Mutations in a minibinder against a bacterial DUF86 domain-containing protein

The target is a bacterial DUF86 domain-containing protein, with this sequence: MNSGDLQRIMHILTYCRDIESFIKRFGMDYQAFIMDRAYFNAVSMCILQIGELANGLSVEFREETKEQMQWDLIRGMRNWLAHAYTEMDENVIWETATNSIPVLLHFCKKVIAQVTNDKGL

The starting binder has 74 residues: SRRPLTPQEQMSLRYYRLFLSRYRETKEALRRDPSEASRRKHESAERFLREAIEYIRAVNPELAEEAAREAARV

Co-folded model of the target and the binder:
């Protein structure tokens, strides 16, 4: 994993934690999510940024980690999310925020922990 | 093994279930109101459902075959 990949993983983790924070702040409640444009926009922006960062990960890193993370799906979510945001389809964004993001967060933590151990950092 | 599913399988299956539900809903909406807006939503739902099945196939071809058969019955 090169330093650019590590930097992107660290940024992805930050956005995942931001989404977690927004869910705690606004509520783990779908009705609250669809009724509050600030909630919807804050989560949507984080997810779109995650998609851009995932798109920038090296081919080597994505291939090396493909058994732990389906990067094709994460990258493909960008198209689903752009369409969902344009059509105000809160379901796709909510599914991603509440189910996919926790898996990605856990994965990012493990990657960073492994790099820290391997390099003695 | 039938269970437990891997995190990748669970993730792709959850999107499949979401898009299958939307495919059903938009199909019914289109029947009630055959407008351009209803048509666009149904076509998008169909396209996204097909994509979700292919993401399942990338991690579990047998599960994707089951999903495809279920979707064909809707």
């Amino acid at each position: 994993m090169n330093s650019g990949d590590l930097q992107r993983i660290m940024h992805i983790l930050t956005y995942c934690r931001d989404i977690e924070s927004f869910i705690k702040r606004f509520g783990m409640d779908y009705q609250a999510f669809i009724m509050d444009r600030a909630y919807f926009n804050a989560v949507s922006m984080c997810i779109l940024q995650i998609g851009e960062l995932a798109n920038g990960l090296s081919v080597e890193f994505r291939e090396e980690t493909k058994e732990q993370m389906q990067w094709d799906l994460i990258r493909g979510m960008r198209n689903w999310l752009a369409h969902a945001y344009t059509e105000m389809d809160e379901n796709v964004i909510w599914e991603t925020a509440t189910n996919s993001i926790p898996v990605l967060l856990h994965f990012c933590k493990k990657v960073i922990a492994q790099v820290t151990n391997d390099k003695g950092l | 093994s039938r269970r437990p599913l891997t995190p990748q399988e669970q993730m792709s299956l959850r999107y499949y279930r979401l898009f299958l539900s939307r495919y059903r809903e938009t199909k019914e909406a289109l029947r009630r109101d055959p407008s351009e807006a209803s048509r666009r939503k149904h076509e998008s739902a169909e396209r996204f459902l097909r994509e979700a099945i292919e993401y399942i196939r990338a991690v579990n071809p047998e599960l994707a075959e089951e999903a495809a058969r279920e979707a064909a019955r809707v």

All structures and effects on binding described here are computational predictions, and none has been measured.

The first mutant is Q8K/L18N, with both mutations in the binder's first helix. In the parent, meaning the best design so far, Gln8 hydrogen bonds to the backbone of target Lys66 and Glu67 and lies along Glu67 to Gln70, while Leu18 rests on target Asn91, Val92 and Glu95. The predicted effect on binding is strongly negative. The mutant cannot be placed reliably on the target, so there are no new contacts to read, and either mutation could be responsible.

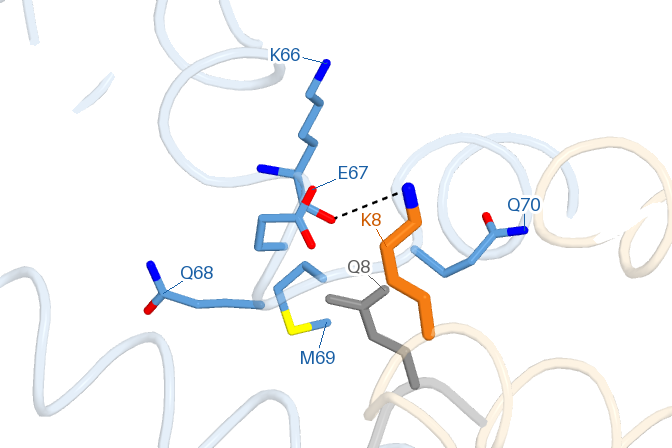
Q8K is shown with the old side chain in gray, the new one in orange and target residues Lys66 to Gln70 in blue. Here and below, any dashes link polar atoms that lie close in one sampled model; the description keeps to bonds found in a majority of the models.

R14Q/F48M replaces Arg14, which forms a salt bridge with target Glu95 and a hydrogen bond with Asn99, and Phe48, which reaches target Trp80 and His83 from the binder's second helix. Swapped into the parent, the pair impairs predicted binding. Gln14 only leans on target Glu95, and Met48 keeps target His83 but loses Trp80. The missing charge pair is a plausible cause, though the two mutations are not separated.

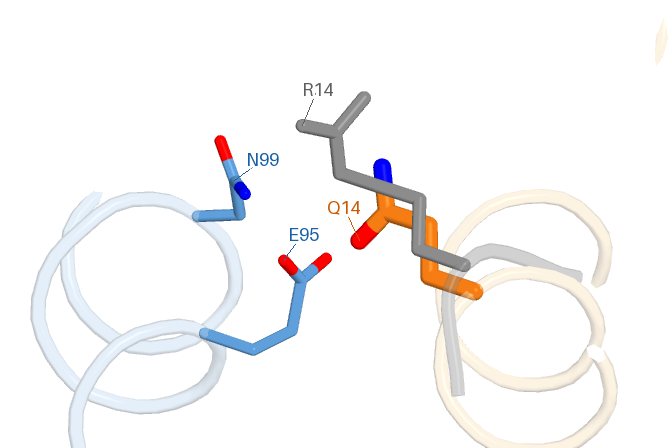
R14Q is shown with target Glu95 and Asn99.

K41N/Y55H alters the second helix. Lys41 only grazes target Glu87, whereas Tyr55 sits against target Asp72, Leu73 and Trp80 and hydrogen bonds through its own backbone to Gln70. The model suggests that affinity ends up much lower than before. Both new residues keep the old partners, although binder Gln8 loses its bond to target Lys66. The contacts explain little here, but the smaller histidine ring may cover the patch less well.

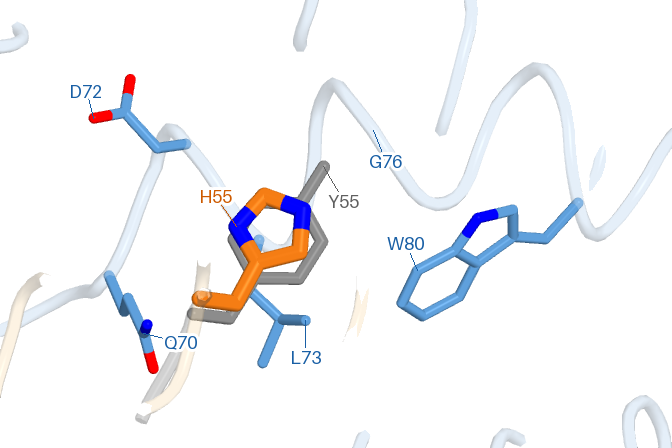
Y55H is shown with target Gln70, Asp72, Leu73 and Trp80.

L18F/V59A enlarges Leu18, which lies on target Asn91, Val92 and Glu95, and trims Val59, which touches target Gln70. Computed binding strength is far lower than for the parent. No dependable bound arrangement emerges. A ring may be too bulky at position 18, or alanine too small at 59.

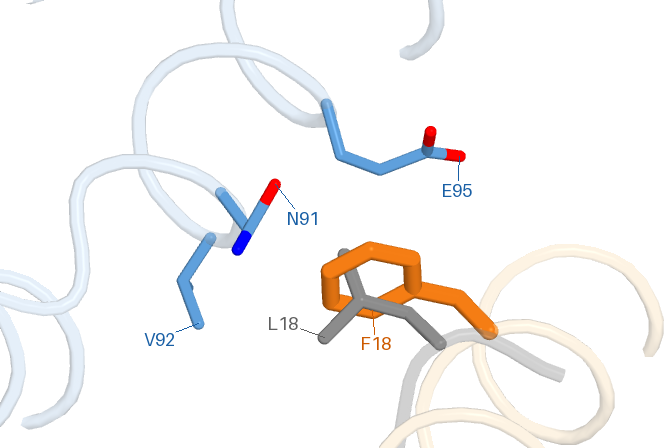
L18F is shown with target Asn91, Val92 and Glu95.

Q8N removes one methylene from the glutamine that bonds to the backbone of target Lys66 and Glu67. For this mutant, binding is predicted to improve, and it becomes the parent. Asn8 hydrogen bonds to the backbone of target Lys66 and Gln70 and nestles against Met69 and Gln70. The target passes from helix into loop here, and the shorter amide probably matches the available backbone groups better, with less flexibility to give up on binding.

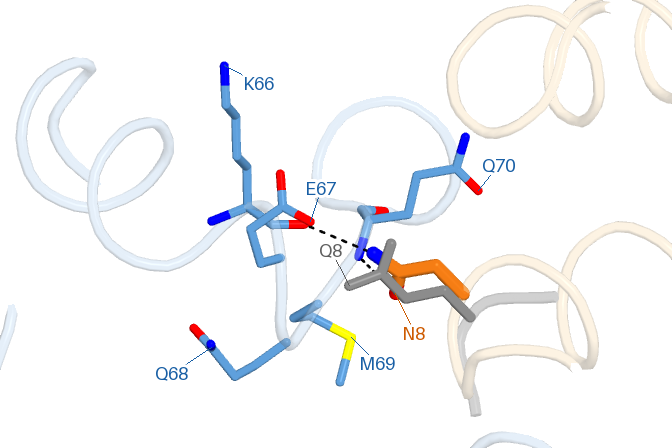
Q8N is shown beside target Lys66 to Gln70.

P7Q/Y55W changes Pro7, which has no lasting contact with the target, and Tyr55, which covers target Asp72, Leu73 and Trp80. Where these mutations are made, modelled affinity climbs, and both are carried forward with Q8N. Gln7 bonds to the backbone of target Gln68 and touches Val103, while Trp55 keeps the partners of the tyrosine. Among other shifts, binder Arg40 pairs with target Glu87, binder Arg22 loses its salt bridge to target Asp89, and binder Glu25 comes near that same acid. The added backbone bond and the broader ring may both help, but neither can be credited alone.

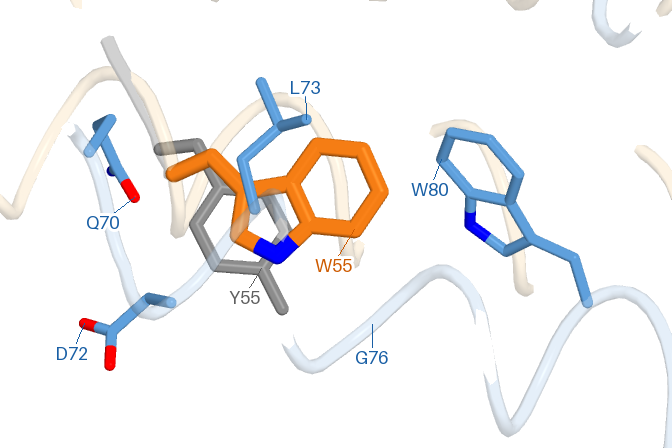
Y55W is shown with target Gln70, Asp72, Leu73 and Trp80.

R22I replaces an arginine that now only brushes target Asp89. Its computed effect on binding is negative. Ile22 hardly reaches target Val92, and the salt bridge from binder Arg40 to target Glu87 disappears, as does the contact of binder Tyr15 with Val92. Even without a steady salt bridge, Arg22 may offset the repulsion between binder Glu25 and target Asp89.

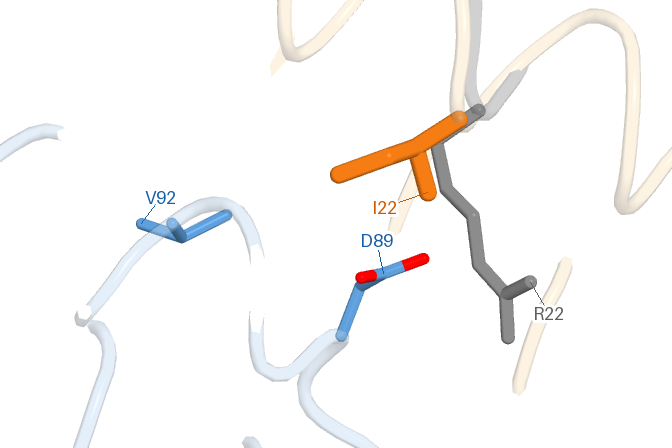
R22I is shown with target Asp89 and Val92.

W55V puts a small branched side chain in place of the indole lying on target Asp72, Leu73 and Trp80. Introduced into the parent, it severely impairs predicted binding. Val55 still touches target Leu73 and Trp80 but loses Asp72 and the backbone bond to Gln70. Binder Gln7 and Asn8 also lose their bonds to target Gln68 and Lys66, respectively. A large ring at 55 seems to seat this end of the interface, which would also fit the histidine result.

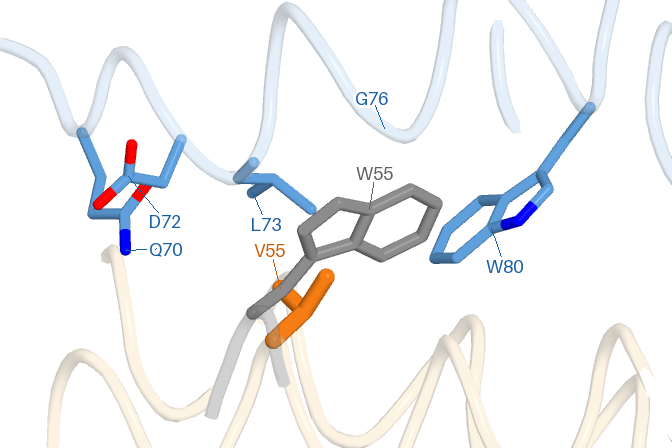
W55V is shown with target Gln70, Asp72, Leu73 and Trp80.

F48R/E51V changes Phe48, now against target Trp80, Ala84 and Met88, and Glu51, which skims target Gly76, Asn79 and Trp80. The model leaves affinity about where it was, and the parent is retained. Arg48 makes only glancing contact with target Trp80, Met88 and Asp89, and Val51 has no steady partner. Binder Arg22 takes over from Arg40 in pairing with target Glu87. Either the packing of Phe48 contributes little, or the changes in charge near this acidic patch make up for it.

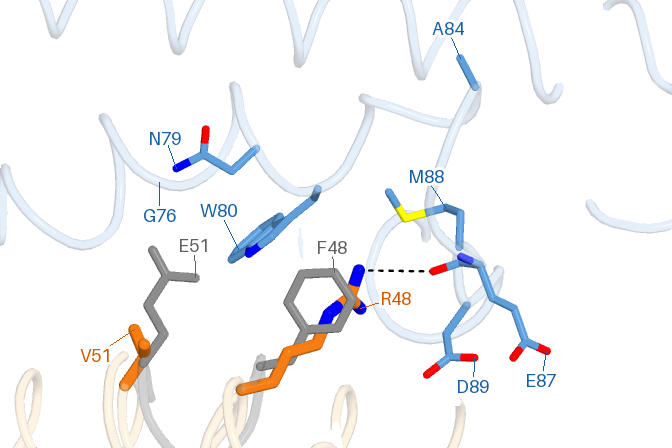
F48R/E51V is shown with target residues including Asn79, Trp80, Ala84, Met88 and Asp89.

Y15F removes the hydroxyl from Tyr15, which hydrogen bonds to target Thr96 and Ser100 while sitting among Leu73, Trp80, Val92 and Glu95. Predicted binding strength is far below that of the parent. Phe15 stays against target Leu73, Trp80, Thr96 and Ser100, but the hydrogen bonds are gone. Since the hydroxyl is the only chemical difference, the likely cost is that polar groups on the target are covered without being given a partner.

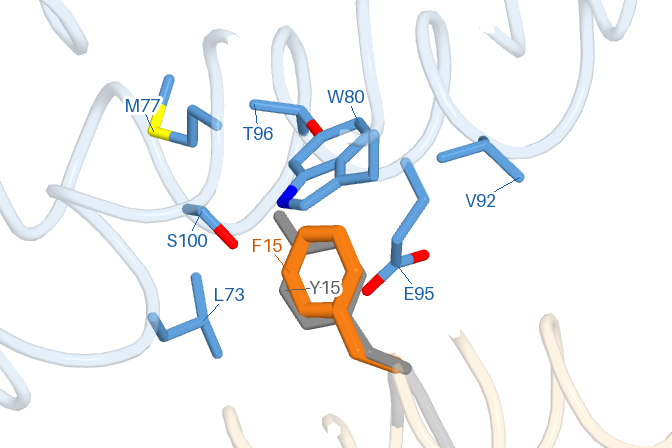
Y15F is shown with target residues including Leu73, Trp80, Thr96 and Ser100.

S12F/L18M changes Ser12, in light contact with target Gln70 and Leu73, and Leu18, on target Asn91, Val92 and Glu95. For this mutant, binding is expected to deteriorate sharply. The model finds no trustworthy placement for the binder. Phenylalanine may not fit where serine did, though every mutant that alters Leu18 has also lost its placement, each time alongside a second mutation.

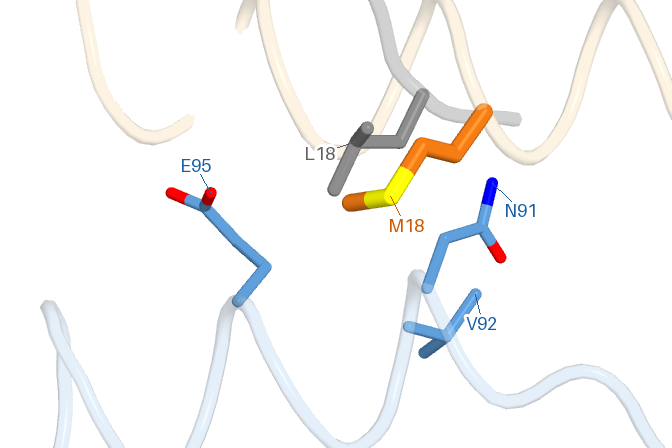
L18M is shown with target Asn91, Val92 and Glu95.

F19Y adds a hydroxyl to the ring that contacts target Trp80 and Val92. With this mutation, computed affinity drops. Tyr19 keeps target Val92 but loses Trp80, and binder Phe48 comes away from target Met88. This nonpolar spot probably accommodates a hydroxyl poorly, causing the ring to shift.

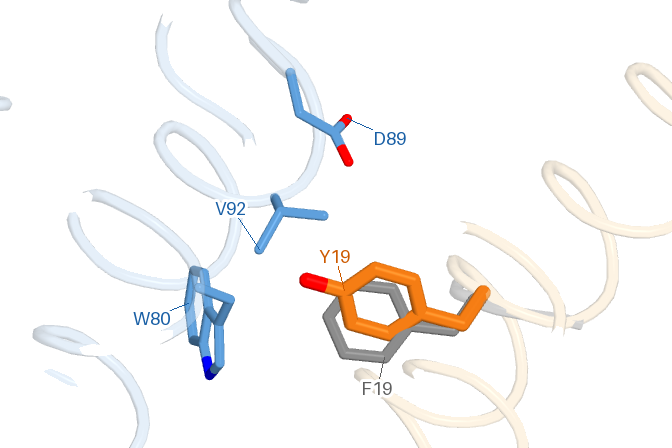
F19Y is shown with target Trp80, Asp89 and Val92.

Y15K/E51A replaces the tyrosine bonded to target Thr96 and Ser100, along with the glutamate at the fringe of target Gly76, Asn79 and Trp80. The predicted effect on binding is negative. Lys15 keeps the bonds to target Thr96 and Ser100, lies on Leu73 and Trp80 and adds a salt bridge to Glu95, but loses Val92. Ala51 makes no stable contact. The loss is milder than with Y15F, which suggests that hydrogen bonding matters greatly at 15 and that the ring adds useful packing, although E51A clouds the comparison.

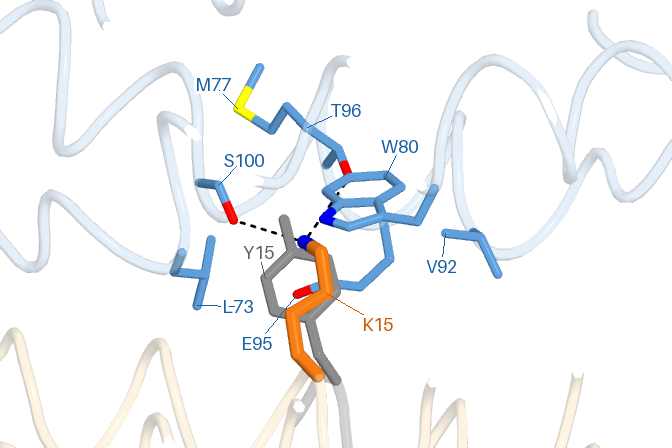
Y15K is shown with target residues including Leu73, Trp80, Glu95, Thr96 and Ser100.

N8H/E51Y puts rings in place of Asn8, bonded to the backbone of target Lys66 and Gln70, and Glu51, loosely beside target Trp80. In the parent background, the change greatly weakens modelled binding. His8 touches only target Met69, Tyr51 finds no regular partner, and binder Gln7 loses its bond to target Gln68. The lost backbone bonds are the likeliest cause, though Tyr51 may contribute.

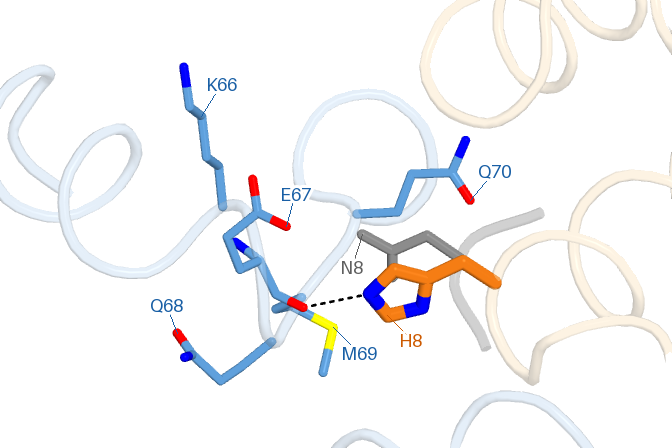
N8H is shown beside target Lys66 to Gln70.

N8Q restores the original glutamine in place of the asparagine that spans the backbone of target Lys66 and Gln70. The model suggests that this leaves affinity lower than before. Gln8 bonds to the backbone of target Gln68 and Gln70 instead, and binder Gln7 gives up its own bond to Gln68. The longer amide apparently meets the backbone at a different point and may compete with its neighbor.

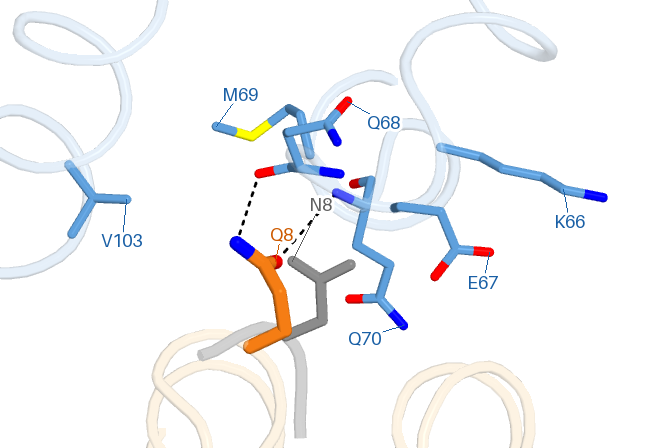
N8Q is shown with target Lys66 to Gln70 and Val103.

N8L exchanges the same asparagine, with its bonds to target Lys66 and Gln70, for a nonpolar side chain of similar shape. Binding strength in the model is far lower than for the parent. Leu8 rests on target Gln68 and Met69 without hydrogen bonding, and binder Gln7 again loses its bond to Gln68. Shape alone appears insufficient at this position, which points to the amide as the important feature.

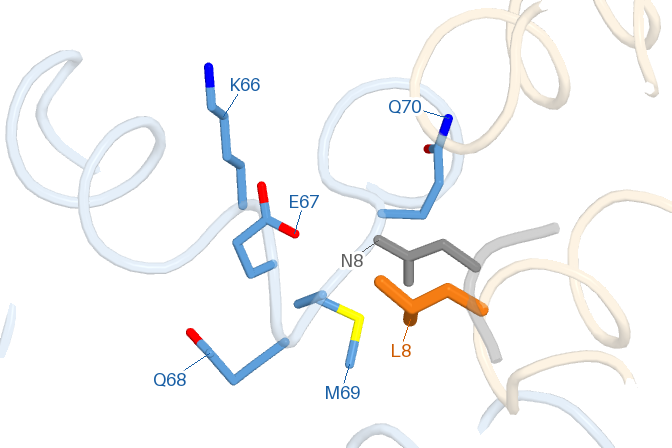
N8L is shown beside target Lys66 to Gln70.

N8Q/R50A lengthens the amide bonded to target Lys66 and Gln70 and removes Arg50, which has no persistent target contact. For this mutant, predicted binding deteriorates. Gln8 touches target Met69 and Gln70 but bonds only to the backbone of Gln70, and Ala50 stays out of the interface. Binder Gln7 and Arg40 lose their links to target Gln68 and Glu87, respectively. The outcome resembles that of N8Q alone, so R50A probably matters little.

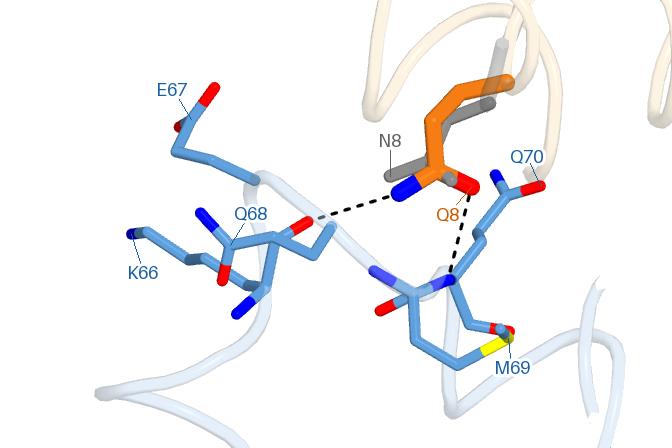
N8Q is shown beside target Lys66 to Gln70.

The best design overall is P7Q/Q8N/Y55W, which has a confidently modelled interface and is predicted to bind far better than the starting binder. Its sequence is: SRRPLTQNEQMSLRYYRLFLSRYRETKEALRRDPSEASRRKHESAERFLREAIEWIRAVNPELAEEAAREAARV

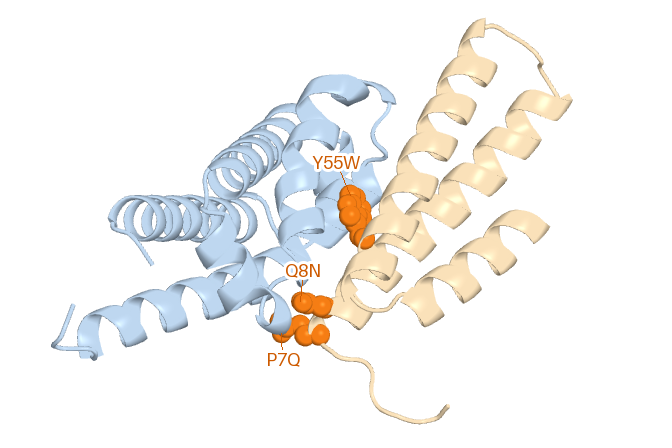
The whole final complex is shown with the target in pale blue, the binder in pale orange and the side chains of P7Q/Q8N/Y55W as orange spheres.

The predictions favor a binder that combines well-placed hydrogen bonds with broad packing over target Leu73, Trp80 and Val92. The clearest needs are a short amide at binder position 8 for the backbone of target Lys66 and Gln70, a tyrosine at 15 for target Thr96 and Ser100, and a large aromatic at 55 over target Asp72, Leu73 and Trp80. Tryptophan at 55 is favored together with glutamine at 7, which reaches the backbone of target Gln68. Phenylalanine suits position 19, and leucine is the safest choice at 18. Binder Met11 and Val59 add packing, and binder Arg14, Arg22 and Arg40 face the target's acidic Glu95, Asp89 and Glu87, although of these only Arg22 is tested alone.

The changes to avoid are longer, aromatic or nonpolar side chains at binder position 8, loss of the hydroxyl at 15, an added hydroxyl at 19, a nonpolar residue at 22 and a smaller side chain at 55. Bulk at 12 and replacement of Leu18 look risky, on the evidence of double mutants only. Positions 48 and 51 tolerate one joint change with no predicted gain or loss, so they may leave more freedom.